# Reading a Nanobody Interface, One Mutation at a Time

The surface this binder covered was mixed. A greasy stretch of helix lay beside strands carrying acidic, polar and lysine side chains, and flexible loops and the tail of the chain sat at the edges. It belongs to UPF0102 protein UT82_C0016G0015, from the Parcubacteria group. Both the structures and the verdicts on binding below were computed, not measured.

Target sequence: MNKYVGRRGEEIAADFLREKGYKIIEMNWKPASIPGAGELDIVAKRGEDFVFVEVKAMSVNDLSRAQSRDTFYPEDHFNSAKARKTLRAARLWLSENKFLDKPWQIDLITVDFDSGGSSNIKHYEQAVLG

The binder was a nanobody, a single antibody domain that makes most of its contacts through three loops, CDR1 to CDR3. Residues are numbered sequentially along each chain.

Starting binder sequence: QVKLEESGGGSVQTGGSLRLTCAASGRTSSINIMGWFRQAPGKEREFVSGILWSTGSTGYADSVKGRFTISRDNAKNTVDLQMNSLKPEDTAIYYCAALALDPGGRGAGFLVYWGQGTQVTVSS

A model of the two together, with the target as the first chain:
């Protein structure tokens, strides 16, 4: 099952980024010219750097689906195939906006919800190296 | 990497209680979720309980709800499973598990780390 981030998780991540001084440029962007090229959850900027942020809501269910098993759960985790689609979408966004020559990176934000509706966030900068 | 060590297993009669502890060491800052699985002889390993490391939000398998309580101690990097009202069907090897972000490779991924297990035996 693909773990999808609900609109609440993405808005929480965007607010977190704003509080850290990021400017939010886009949310839930898709390349118009190439169907299936991937998606960008959040496009942000910090200074001169563009930051493409993938957002994942964490739950105990992410552990409960574990088997006695290995490194990745493709439907629930940011993986190599997802990373390549995100990289492609990021490059398309940069190209459409004429920013291909600007510094950029891809980050991951995980959002943990408790039973009371409070949330906790971990921000993994440069989660995709490349 | 993350290393997990379980303790507290043993034998108890039906209706009794046990408390399991799992201690995490190594790259514990990368842990997102900790929890417990169990495996009875001839059966597949099954989820028992889990807790989100940062928020303390918990989850339980239906078969243990109301009887088992998971808790964490972030300062000690431990997770406890208090098991009350034990039944013979709770007999199993109990494994601690941790879901943690793996920074290796070209992209972010999550690993599940496993302890070696501790035996819980509930007699009639």

At the start, the binder's I33 (CDR1) and the framework residues F37 and F47 packed against the target's helix around V60, L63 and S64. In CDR2, L52, S54, T55 and S57 faced the strands, near D112, D114 and N120. In CDR3, F110 packed on M58 and H77, while A108 made a backbone-to-backbone hydrogen bond with A127. This design was the first baseline, and each step below changed the baseline of the moment.

## Step 1: L52F

This mutation replaced a CDR2 leucine with the larger, aromatic phenylalanine. The result was a poorer predicted binder, so the baseline kept L52. The leucine had packed on the target's S59, V60 and D112, but the model could not place F52 with confidence. A likely reason is size: the ring may have been too bulky for a spot that leucine filled.

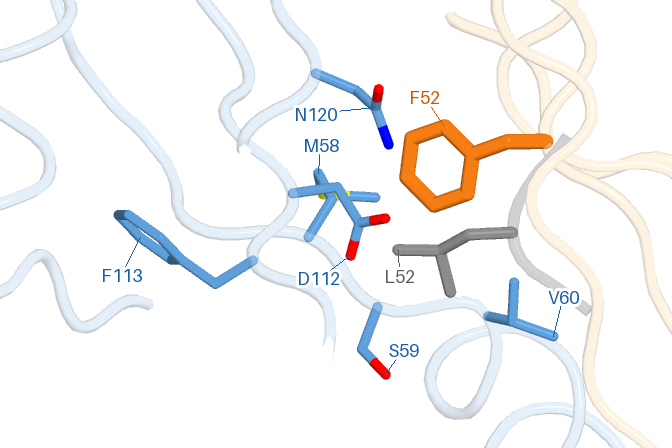
L52F, with the old side chain in gray, the new one in orange and target residues including S59, V60 and D112 in blue. In every panel, a dashed line is a polar contact in that particular model; the discussion ignores those that don't recur across predictions.

## Step 2: S57A

Also in CDR2, this mutation trimmed serine to alanine, removing its hydroxyl. It made no real difference to predicted binding, and S57 stayed in the baseline. S57 had packed on the target's D114; A57 made only light contact with V60, F113, D114 and S115. In CDR3, L111 also lost its packing on T71. The hydroxyl probably contributed little here.

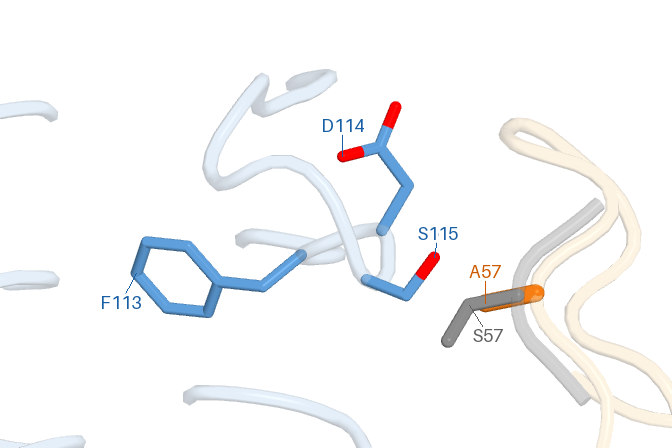
S57A beside the target's F113, D114 and S115.

## Step 3: I31W + G35M + G109Y

Here three larger side chains went in together, two in CDR1 and one in CDR3. The triple mutant was expected to be a much weaker binder, and the baseline was unchanged. I31 had held the target's K122 through a backbone hydrogen bond, G35 had lightly touched L63, and G109 had lightly touched F78. None of the replacements was placed confidently. Added bulk may have been hard to fit in at least one position, but the step cannot say which.

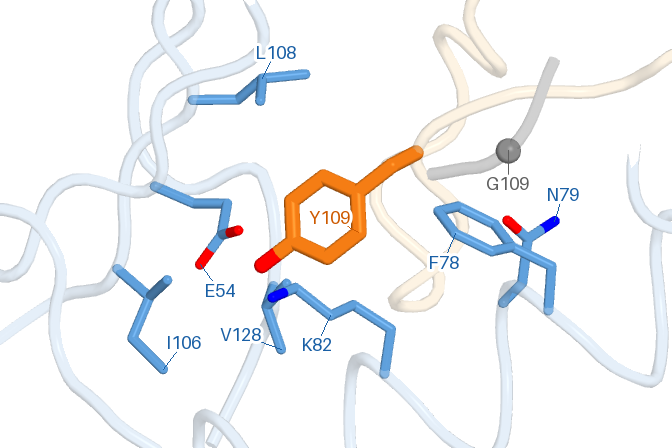
G109Y near the target's F78, N79 and V128.

## Step 4: S57D + L99F + F110S

One mutation fell in CDR2 and two in CDR3. Together they gave a much poorer predicted binder, and none was kept. S57 had packed on the target's D114, L99 on D62, and F110 on M58 and H77; no new side chain had a reliable position. Charge may have played a part, since D57 would bring a negative group toward the negative D114. The loss cannot be pinned on that mutation alone, because F110S also removed an aromatic ring.

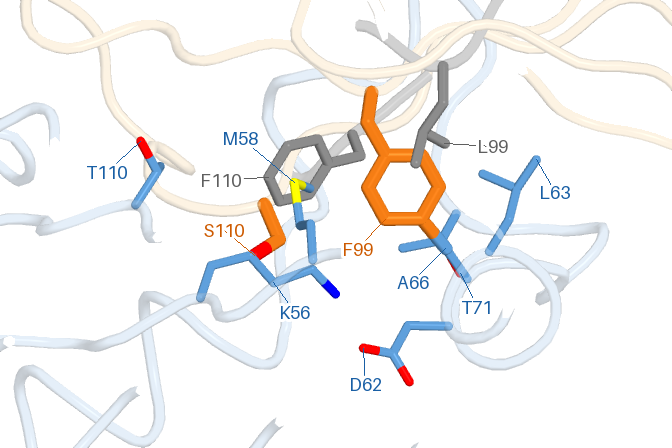
L99F and F110S, with the target's M58, D62 and L63 among the residues drawn.

## Step 5: I33Y + S54T + A108T

This step changed one residue in each CDR. The combination was expected to be a far weaker binder, leaving the baseline as it was. Before the change, I33 packed on the target's L63, S54 hydrogen-bonded to D112 and N120, and A108 paired with A127 backbone to backbone. The model was unsure where all three new side chains went. Y33 would bring a polar hydroxyl to a greasy contact, which may have hurt, but the three effects cannot be separated.

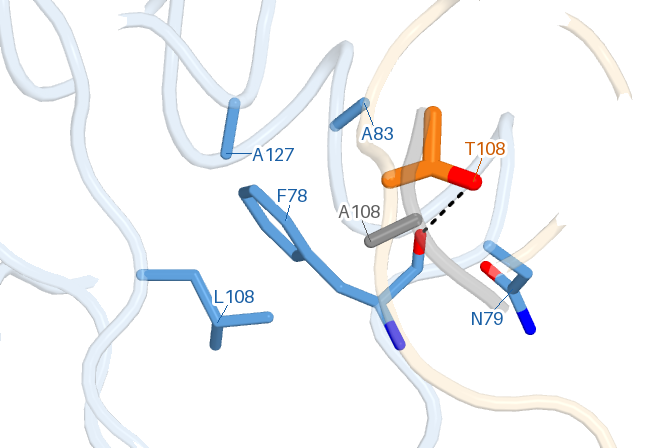
A108T near the target's F78, A83 and A127.

## Step 6: S54F

This single mutation exchanged a small, polar CDR2 serine for phenylalanine. It produced a better predicted binder, and F54 entered the baseline. The serine's hydrogen bonds to the target's D112 and N120 disappeared; in their place, the ring packed on N120 and K122. Elsewhere, W114 stopped packing on S68. The gain plausibly came from the ring's larger surface, which could rest against lysine's long side chain.

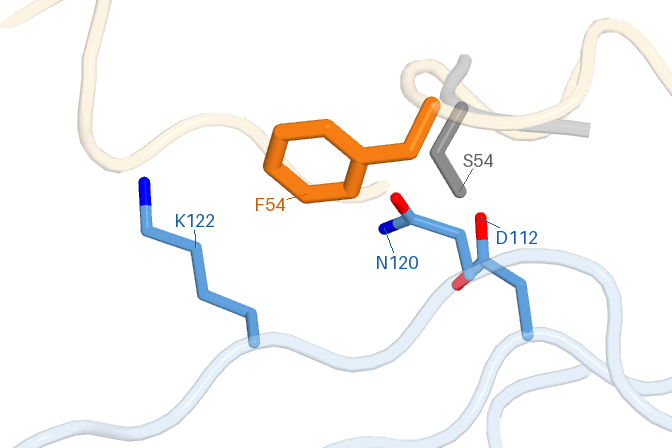
S54F with the target's D112, N120 and K122.

## Step 7: L52Q

Position 52 was changed again, this time to glutamine, which is similar in size to leucine but polar. It was a much poorer predicted binder, and the baseline retained L52. The leucine's packing on the target's S59, V60 and D112 was not replaced by any contact the model could show with confidence. Glutamine's polarity probably suited the greasy V60 badly. With L52F, this suggests that the site preferred a side chain both greasy and no bulkier than leucine.

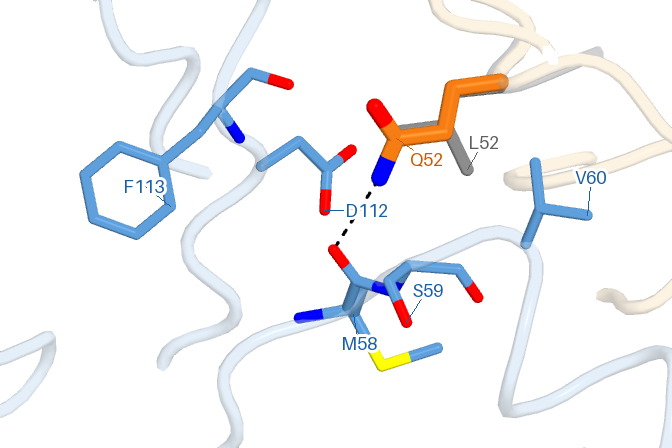
L52Q with the target's S59, V60 and D112 among the residues drawn.

## Step 8: A97I

At the start of CDR3, this mutation turned a small alanine into a bulkier, branched isoleucine. Predicted binding fell sharply, and A97 remained. The alanine had made only slight contact with the target's L63, and I97 had no dependable placement. Crowding is a reasonable guess, though the few contacts on record do not explain so large a drop.

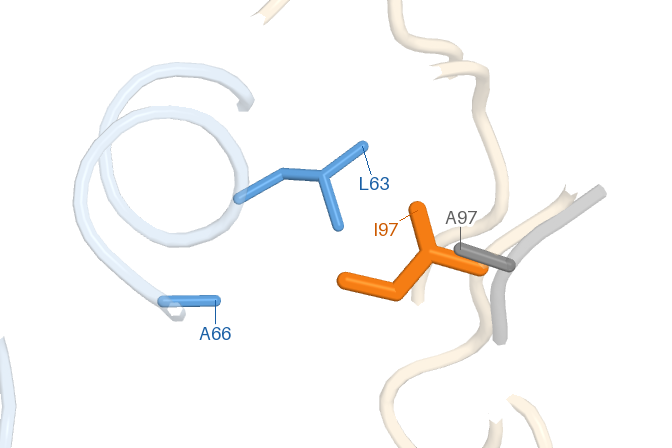
A97I beside the target's L63 and A66.

## Step 9: G107A + G109Q + F110W

Three neighboring CDR3 residues changed at once. The trio was expected to be a stronger binder, and all three mutations joined the baseline. F110 had packed on the target's M58, H77 and F78; W110 packed on M58 and T110. A107 now packed on N79, and Q109 lightly touched the same residue. Nearby, L52 gained packing on M58 and R106 a backbone-to-backbone hydrogen bond with L129, while A108 lost its packing on F78. Tryptophan's broad aromatic surface may have helped, but the credit belongs to the group.

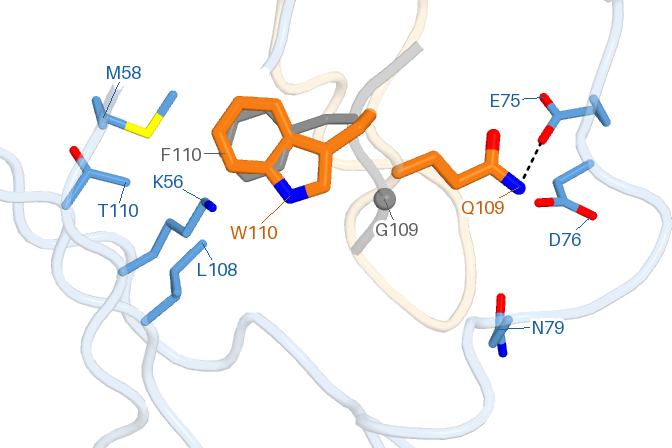
G109Q and F110W, with the target's M58, N79 and T110 among the residues drawn.

## Step 10: I33L + G35L + S57G

Two CDR1 mutations were combined with one in CDR2. The outcome was a much poorer predicted binder, and the baseline did not move. I33 had packed on the target's M58 and L63, G35 had brushed L63, and S57's side chain had hydrogen-bonded to the backbone of F113. The new arrangement was not modelled with confidence. G57 had no side chain to make that bond, yet S57A had also removed the hydroxyl with little effect. Extra bulk at position 35 is another possible cause, but it was not tested alone.

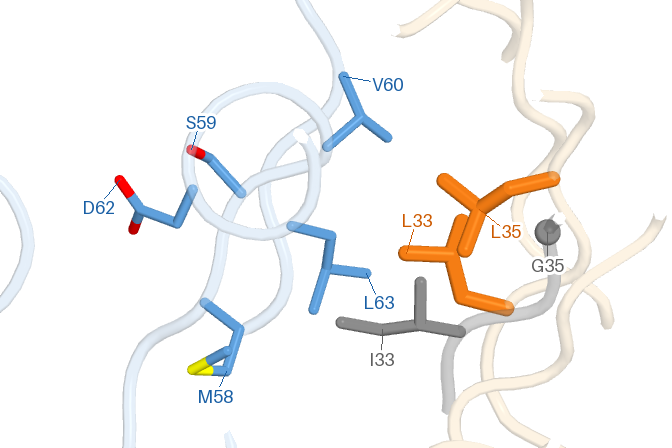
I33L and G35L with the target's M58, V60 and L63 among the residues drawn.

## Step 11: N32F

This CDR1 mutation replaced a polar asparagine with phenylalanine. It was a better predicted binder, and F32 was carried forward. N32 had packed only on the target's M58, whereas F32 packed on M58, T110, K122 and Y124. S57 regained packing on D114, while L52 lost its contact with D112. The larger, greasier ring most likely helped by covering more of the strand surface.

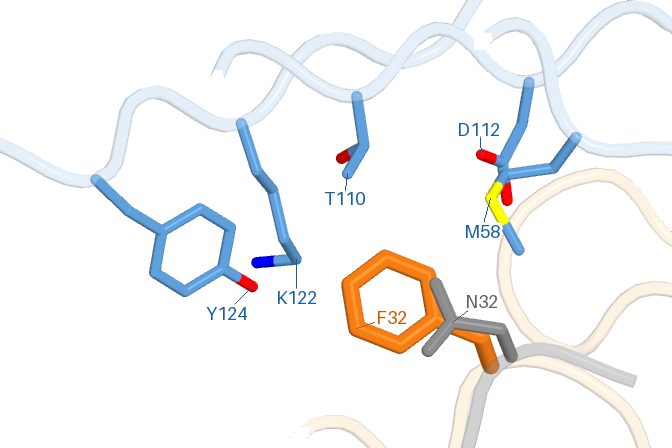
N32F with the target's M58, T110, K122 and Y124.

## Step 12: L111I

Here a CDR3 leucine became isoleucine, a side chain of the same size and similar greasiness. Predicted binding stayed about level, and the baseline kept L111. The leucine had no steady contact with the target; I111 packed on Y73, and R106 gained packing on F78. The similarity of the two side chains fits the flat result, even though some contacts were added.

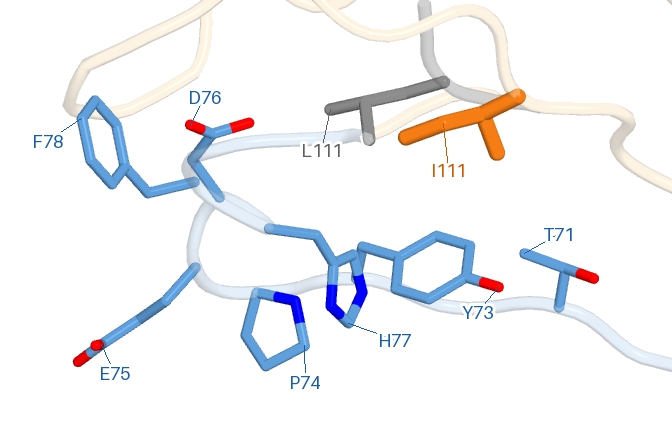
L111I near the target's Y73, H77 and F78.

## Step 13: F54H + L99I + W110Y

This step altered one CDR2 and two CDR3 residues. The set was expected to be a far weaker binder, so F54, L99 and W110 all stayed. F54 had packed on the target's N120 and K122, L99 on D62, and W110 on M58, F78 and T110. The replacements had no trustworthy positions. Histidine is more polar than phenylalanine, and tyrosine smaller than tryptophan, so lost greasy surface may have contributed; the share of each mutation is unknown.

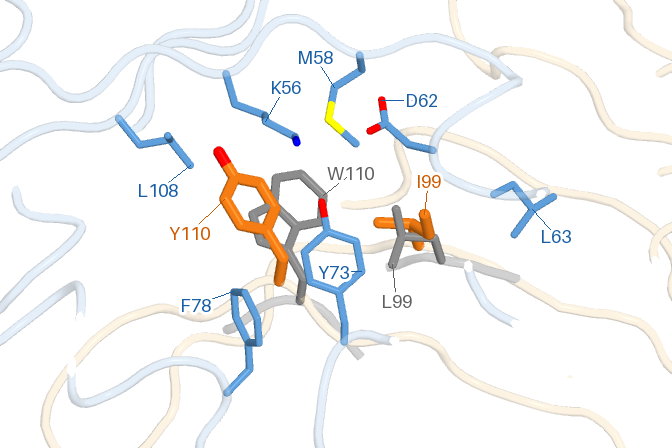
L99I and W110Y with the target's M58, D62 and F78 among the residues drawn.

## Step 14: A108Y

This mutation put a large aromatic side chain in place of a small one in CDR3. It was predicted to bind about as well as the baseline, which kept A108. Y108 preserved the backbone-to-backbone hydrogen bond with the target's A127 and added packing on Y124 and A127. R106's side chain gained a hydrogen bond to the backbone of G130; S57 gained one to the backbone of F113 but lost its packing on D114. The contacts do not explain why these additions brought no gain.

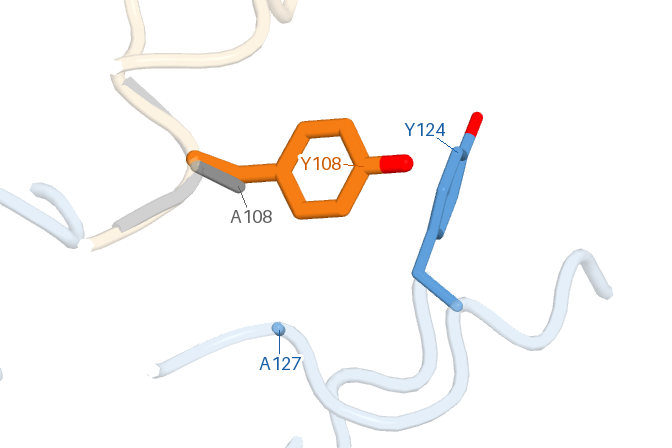
A108Y beside the target's Y124 and A127.

## Step 15: T55N

The mutation swapped a CDR2 threonine for asparagine. It was a poorer predicted binder, and T55 was retained. Both side chains hydrogen-bonded to the backbone of the target's F113, but threonine had also packed on D112, F113 and D114, and asparagine did not. S57 lost its packing on D114 too, while W114 gained packing on S68. The likely cost was threonine's greasy methyl group, which asparagine lacks.

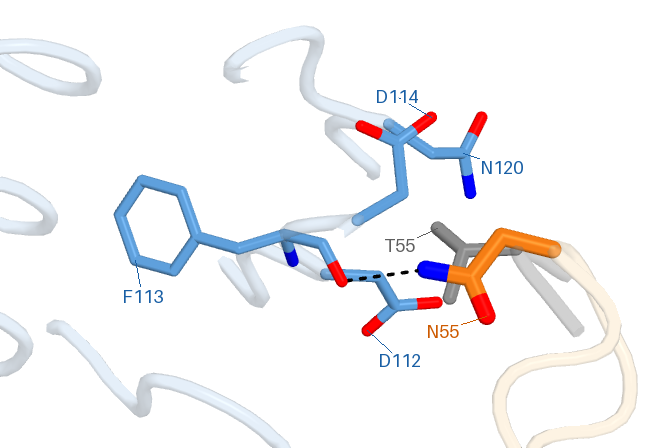
T55N with the target's D112, F113, D114 and N120.

## The final design

The best design was the baseline left standing after step 15. It combined N32F, S54F, G107A, G109Q and F110W, and was a far better predicted binder than the start, though its modelled interface earned only moderate confidence.

Final binder sequence: QVKLEESGGGSVQTGGSLRLTCAASGRTSSIFIMGWFRQAPGKEREFVSGILWFTGSTGYADSVKGRFTISRDNAKNTVDLQMNSLKPEDTAIYYCAALALDPGGRAAQWLVYWGQGTQVTVSS

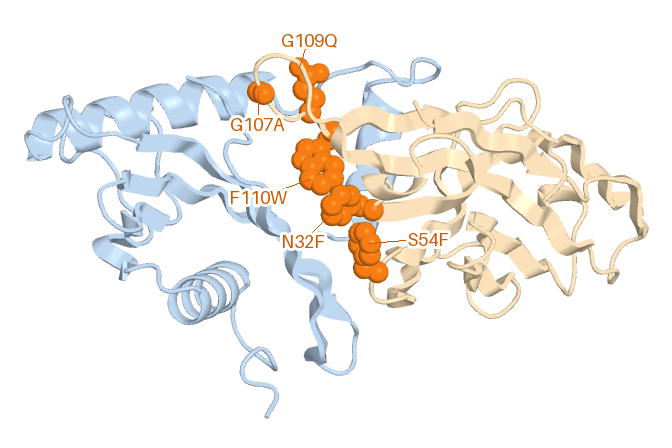
The whole final complex, with the target in pale blue, the binder in pale orange and the side chains that differ from the start as orange spheres.

## What this target wants from a binder

The predictions favored broad aromatic side chains where the binder met the strands. Phenylalanine at 32 and at 54 each helped on its own, reaching K122 and its neighbors. Tryptophan at 110, packed on M58, F78 and T110, was also favored, but only as part of a trio with A107 and Q109.

Other positions called for a closer fit. Position 52 favored leucine, against V60 and its surroundings, over either a larger ring or a polar side chain. Position 55 favored threonine, which combined packing with a hydrogen bond to F113's backbone. Position 97 favored small alanine over isoleucine.

Some positions were forgiving: alanine at 57, isoleucine at 111 and tyrosine at 108 changed little. Extra contacts, then, did not guarantee a better prediction.

The cautions are less certain where mutations came together. Changes at 31, 33, 35 and 99 appeared only in combinations that did much worse, so keeping the original residues is the prudent choice, not a proven need. The same doubt covers a negative charge at 57, near D114, and the loss of the aromatic ring at 110. Testing such changes singly would show which ones matter.